The target is a protein-tyrosine-phosphatase from Gammaproteobacteria.

Target sequence: MSHPFDELVLEGSAALLFTPCPGTKTEALKDALLTLKQAGASAILTLMPREEMELNQVTDLPALCEELGLAWFHCPIEDDHAPRADFATAWQQQGPQIHQLLKEGKKVAIHCKGGSGRTGLVAAQILLERGIDKERVKQRIQALRPNALTLAPHQAYFQSLS

Starting minibinder sequence: QPASVASYREYKKHKTKAQLKQLIRDMERFVVRKKVLLAKAKAALAAAGGTEPHLIDRRDGHQEDLDMGHMVIKALKELLAEA

All structures and outcomes here come from computational prediction, and none has been tested by experiment.

## Candidate 1: K74E

K74E is predicted to make the binder less potent than the starting design. Position 74 lies in the binder's third helix, and neither lysine nor glutamate keeps a steady contact with the target, so the contacts don't explain the loss. Possibly the charge reversal is felt at a distance, since the target surface is rich in acidic residues. The starting sequence remains the working design.

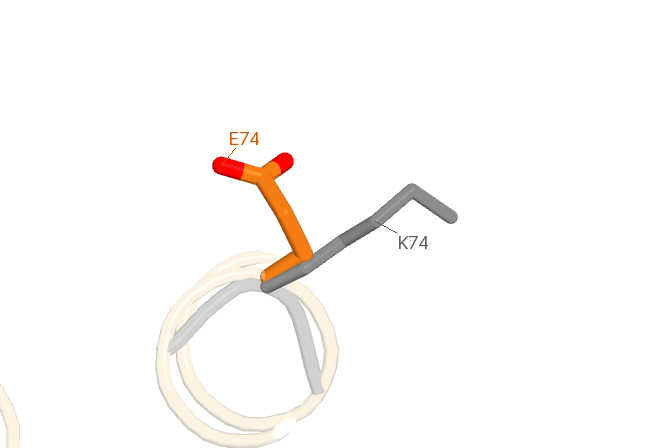
K74E, with no target residue near enough to draw; in the close-ups the old side chain is gray, the new one orange and target residues blue. Dashes in these pictures mark polar contacts in a single prediction; the text follows the consensus of the predictions, so the two can differ.

## Candidate 2: R58K

R58K, also in helix 3, hurts predicted binding. The arginine both lies against the target's D80 and forms a salt bridge with it. Lysine keeps the bridge but loses the packing, and elsewhere the binder's Y11 no longer rests on the target's D60. Charge alone seems insufficient here: the broad, flat guanidinium group probably offers a surface that lysine's small amino group cannot. R58 stays.

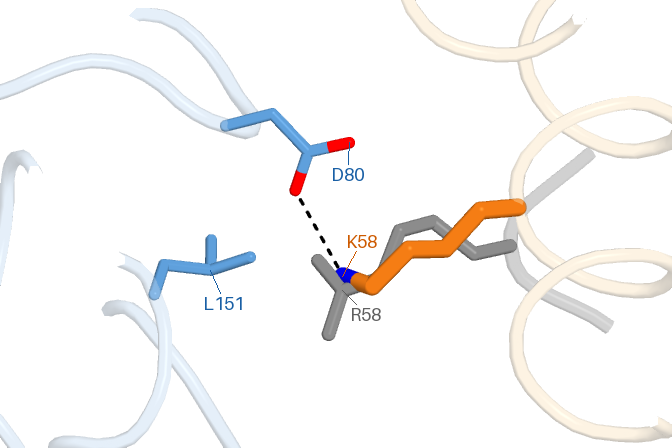
R58K beside the target's D80 and L151.

## Candidate 3: L23F

With L23F, the computed affinity falls sharply. The leucine, in helix 2, only grazes the target's E54, and with phenylalanine the model cannot place the binder reliably. So light a contact hardly accounts for the loss. The larger, rigid ring may crowd the interface or the binder's own helices, and the working design keeps its leucine.

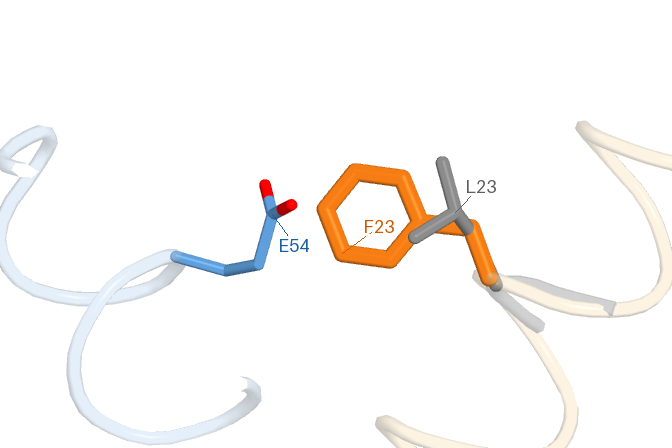
L23F, overlaid on the earlier design's pose, near the target's E54.

## Candidate 4: H62L

The predicted effect of H62L is a large reduction in binding. From helix 3, the histidine nestles against the target's D79 and D80 and hydrogen bonds to D80. The leucine variant has no dependable docking arrangement. Leucine cannot make that hydrogen bond and would put hydrocarbon beside charged carboxylates, which is probably why it suits this loop so poorly. It is set aside.

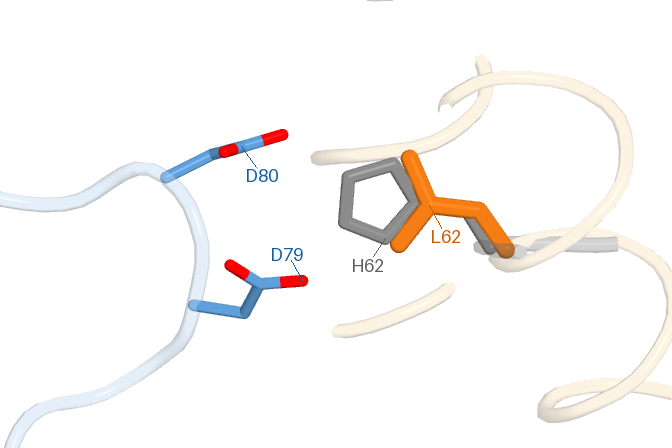
H62L, superimposed on the earlier pose, with the target's D79 and D80.

## Candidate 5: K34N

The K34N variant is expected to bind far worse than the working design. K34 extends from helix 2 to form a salt bridge with the target's D79; with asparagine, the binder's position becomes uncertain. Asparagine is both shorter and neutral, so either lost reach or lost charge could be responsible. The lysine is retained.

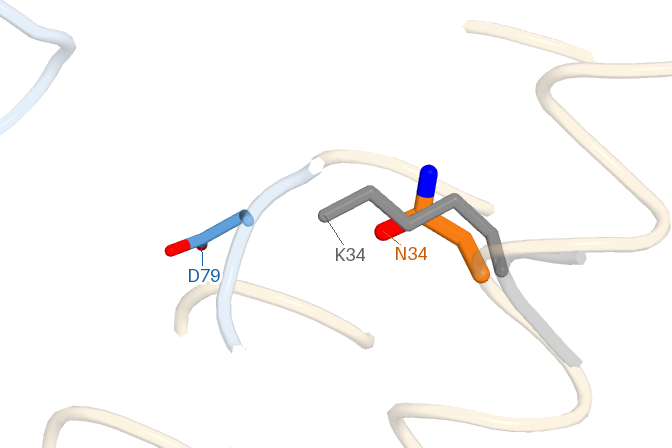
K34N, placed in the earlier pose, next to the target's D79.

## Candidate 6: F30N

F30N renders the binder much less potent in the prediction. The phenylalanine, a turn before K34, covers the target's E51, E52 and L55, and the asparagine variant yields no trustworthy complex. An aromatic ring can shield both a leucine and the aliphatic stems of glutamates, whereas a small polar amide would likely leave this helical patch exposed. F30 stays.

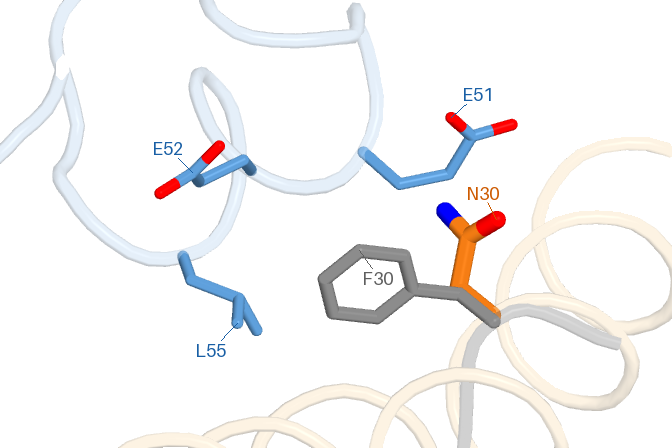
F30N, laid over the earlier pose, facing the target's E51, E52 and L55.

## Candidate 7: K12F

K12F, in helix 1, helps predicted binding greatly. The lysine forms a salt bridge with the target's E54, and the phenylalanine lies against that same residue instead. Its neighbors in the binder adjust too. Y8 gives up its hydrogen bond to E54, now bonding to the backbone of the target's L55 and leaning on that leucine, while Y11 leaves the target's D60 and settles against Q57.

An exposed salt bridge competes with water and often contributes little, so the ring's buried surface and the reseated tyrosines plausibly more than repay its loss. The K12F variant becomes the working design.

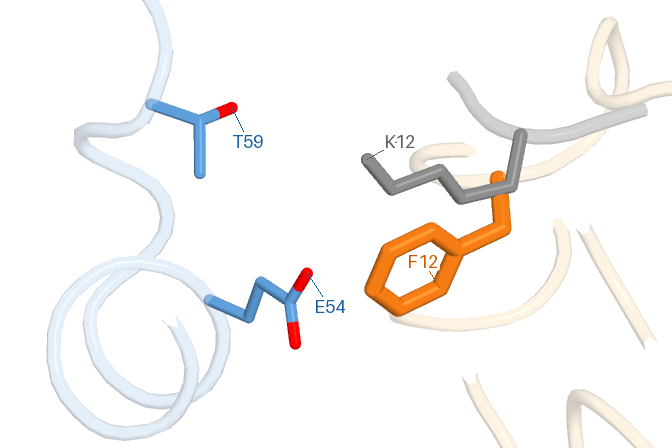
K12F with the target's E54 and T59.

## Candidate 8: F12Q

With F12Q, predicted affinity drops steeply from that of the new working design. The ring that rests on the target's E54 is gone, and the model no longer finds a convincing placement. Glutamine has neither lysine's charge nor phenylalanine's broad nonpolar face. Both fare worse than phenylalanine, which suggests that position 12 gains more from covering E54 than from offering it a polar partner. F12 is kept.

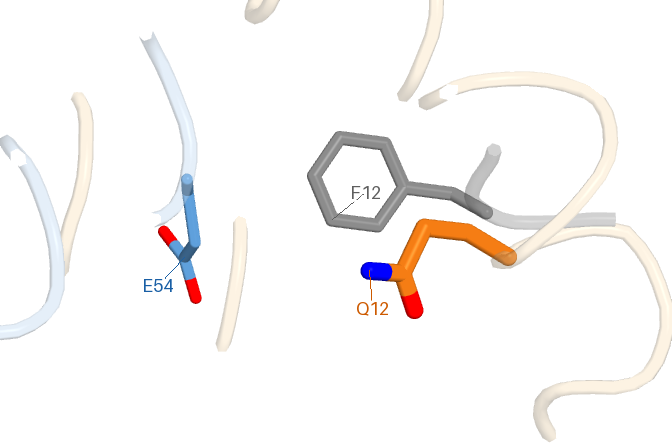
F12Q, overlaid on the earlier pose, beside the target's E54.

## Candidate 9: R58K

The computed effect of R58K, now in the K12F background, is again a reduction in binding. As before, lysine preserves the salt bridge to the target's D80 but lacks arginine's snug fit against it. This time no other contact is lost, which strengthens the inference that the local packing is what matters. Arginine remains.

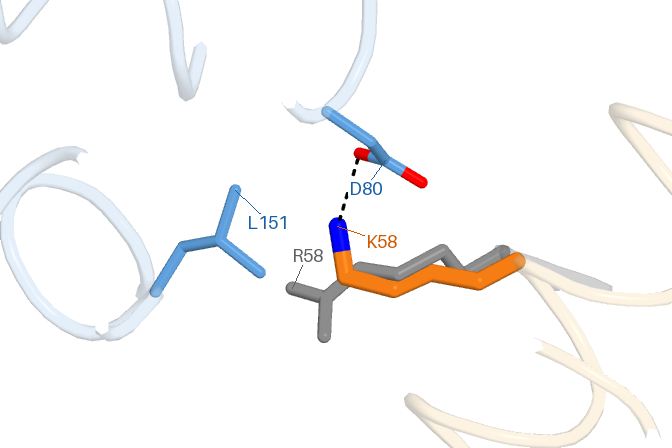
R58K in the K12F background, with the target's D80 and L151.

## Candidate 10: R33Y

The R33Y variant is predicted to bind far worse. R33, in helix 2, forms a salt bridge with the target's E78 but also sits near the like charge of the target's R84. Tyrosine removes attraction and repulsion together, and leaves the binder without a well-defined docking position. The bridge appears to be worth more than the repulsion costs, although the bulky ring could also be at fault. The substitution is dropped.

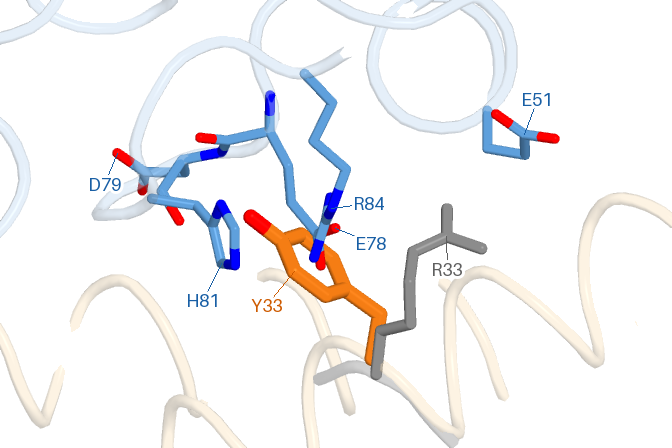
R33Y, superimposed on the earlier pose, among the target's E51, E78, D79, H81 and R84.

## Candidate 11: M27T

M27T makes the modelled binder much less potent. The methionine reaches from helix 2 to lie across the target's E51 and L55, the patch it shares with the binder's F30. With threonine, the predicted complex is unreliable. This short, beta-branched residue probably cannot span the gap, and it is also less comfortable in a helix. The working design keeps M27.

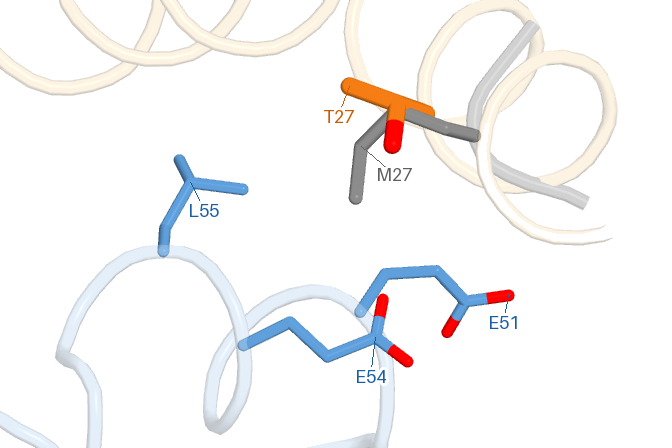
M27T with the target's E51, E54 and L55.

## Candidate 12: R33M

R33M badly hurts predicted binding. Methionine cannot replace arginine's salt bridge to the target's E78, and again no credible arrangement of the complex emerges. Because methionine is long and flexible like arginine, ring bulk cannot explain both results at this position. What tyrosine and methionine have in common is the missing charged group, so that is the likelier cause. R33 stays.

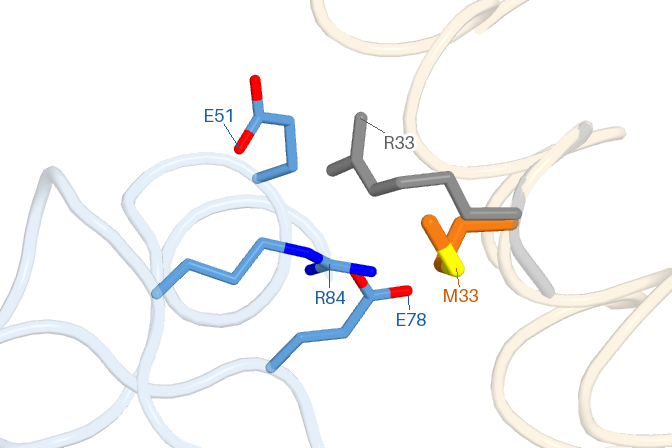
R33M, placed in the earlier pose, near the target's E51, E78 and R84.

## Candidate 13: Y11T

With Y11T, the expected affinity falls a long way. In the working design this helix 1 tyrosine rests on the target's Q57 and hydrogen bonds to T59, including its backbone. The threonine variant cannot be docked with any assurance. It still has a hydroxyl, but on a much shorter side chain, so it presumably loses both the reach to this loop and the ring's packing surface. Y11 is retained.

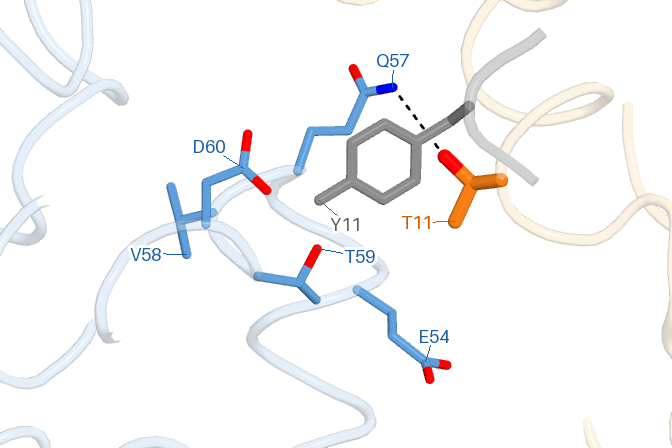
Y11T beside the target's E54, Q57, V58, T59 and D60.

## Candidate 14: L37M

The predicted effect of L37M on binding is essentially neutral. Leucine, in helix 2, touches the target's E78 and D80; methionine keeps D80 and trades E78 for H81. Two nonpolar residues of similar size seem to cover this loop about equally well. With nothing clearly gained, the working design keeps leucine.

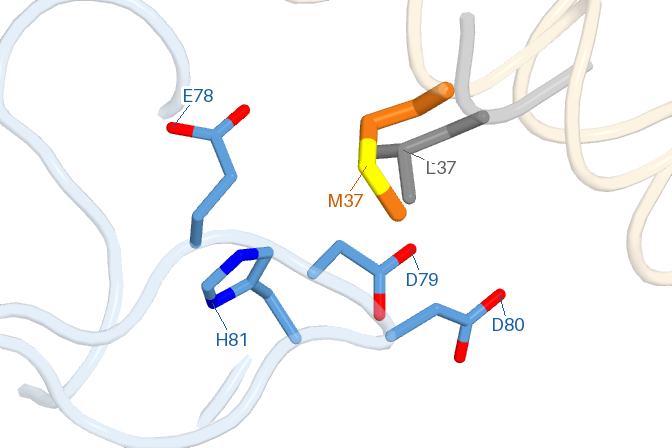
L37M against the target's E78, D79, D80 and H81.

## Candidate 15: V72M

The V72M variant is predicted to bind better than the working design. Valine, in helix 3, only just reaches the target's L55, whereas methionine makes full contact with both E54 and L55. Elsewhere, the binder's L23 closes onto E54, its H54 meets the target's N147, and its D65 gains a salt bridge with the target's K113, while its H62 slips off D79.

The longer side chain probably fills space that valine leaves empty, though the accompanying shifts may contribute as well. V72M joins K12F in the working design.

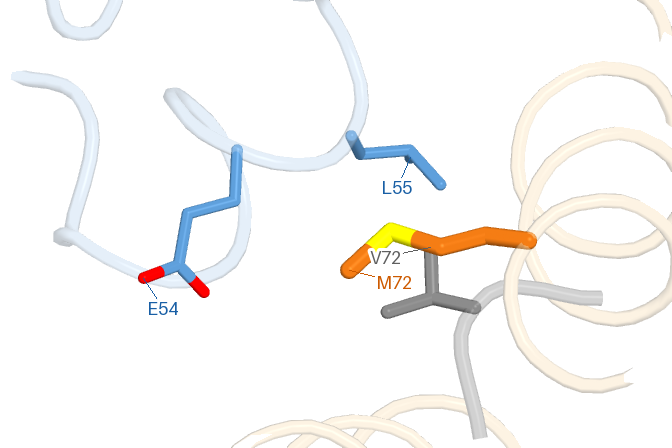
V72M with the target's E54 and L55.

## Candidate 16: T51K

T51K leaves the binder about as potent as before in the prediction. This binder position lies in the loop between helices 2 and 3, and neither threonine nor lysine has a lasting contact with the target. Evidently an extra positive charge is not enough in itself, even against an acidic surface. The substitution is not carried forward.

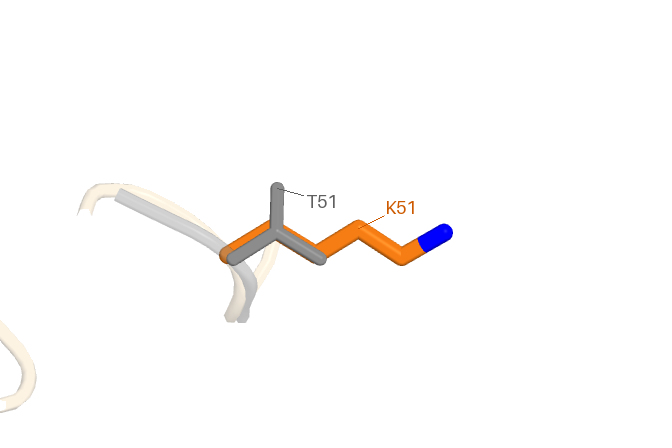
T51K, with no target residue close enough to be shown.

## Candidate 17: A3E

A3E strongly hurts computed binding. The alanine, in the binder's N-terminal loop, merely brushes the target's Q57, yet with glutamate the model cannot settle on a placement. That faint contact does not explain so large a change. A bigger, negatively charged side chain may be unwelcome beside this part of the target, but that is conjecture. A3 stays.

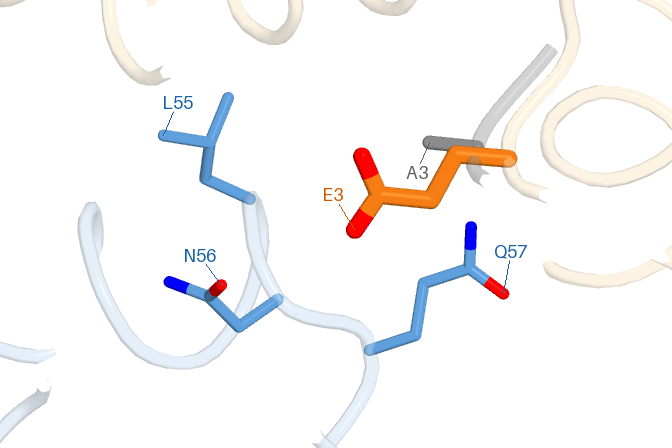
A3E, laid over the earlier pose, near the target's L55, N56 and Q57.

## What the target wants

The best design carries K12F and V72M. It is predicted to bind far better than the starting design, and its interface is modelled with confidence.

Final sequence: QPASVASYREYFKHKTKAQLKQLIRDMERFVVRKKVLLAKAKAALAAAGGTEPHLIDRRDGHQEDLDMGHMMIKALKELLAEA

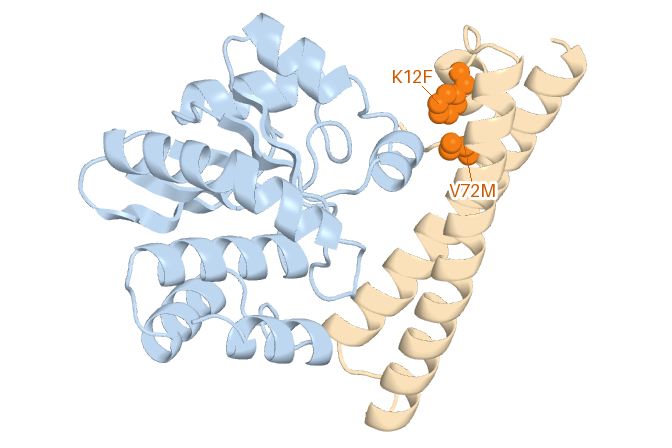
The whole final complex, with the target pale blue, the binder pale orange and the substituted side chains, F12 and M72, as orange spheres.

Over the target helix bearing E51, E54 and L55, the predictions favor generous nonpolar coverage: aromatic rings at binder positions 12 and 30, and long, flexible methionines at 27 and 72. Despite the glutamates, both gains come from adding hydrophobic surface here. Alongside, the binder's Y8 and Y11 combine packing with hydrogen bonds along the target's L55 to T59 stretch, and Y11 appears to need its reach.

At the target's acidic loop, the predictions favor charged and hydrogen-bonding partners: the binder's R33 for E78, K34 for D79, and R58 and H62 for D80, with arginine preferred to lysine at 58. Binder position 37 accepts leucine or methionine, and position 51 threonine or lysine.

The changes the predictions disfavor are smaller polar residues at binder positions 11, 12, 27 and 30, and loss of the charge or hydrogen bond facing the acidic loop. They also count against phenylalanine at 23 and glutamate at 3 or 74, although those positions make little or no contact with the target.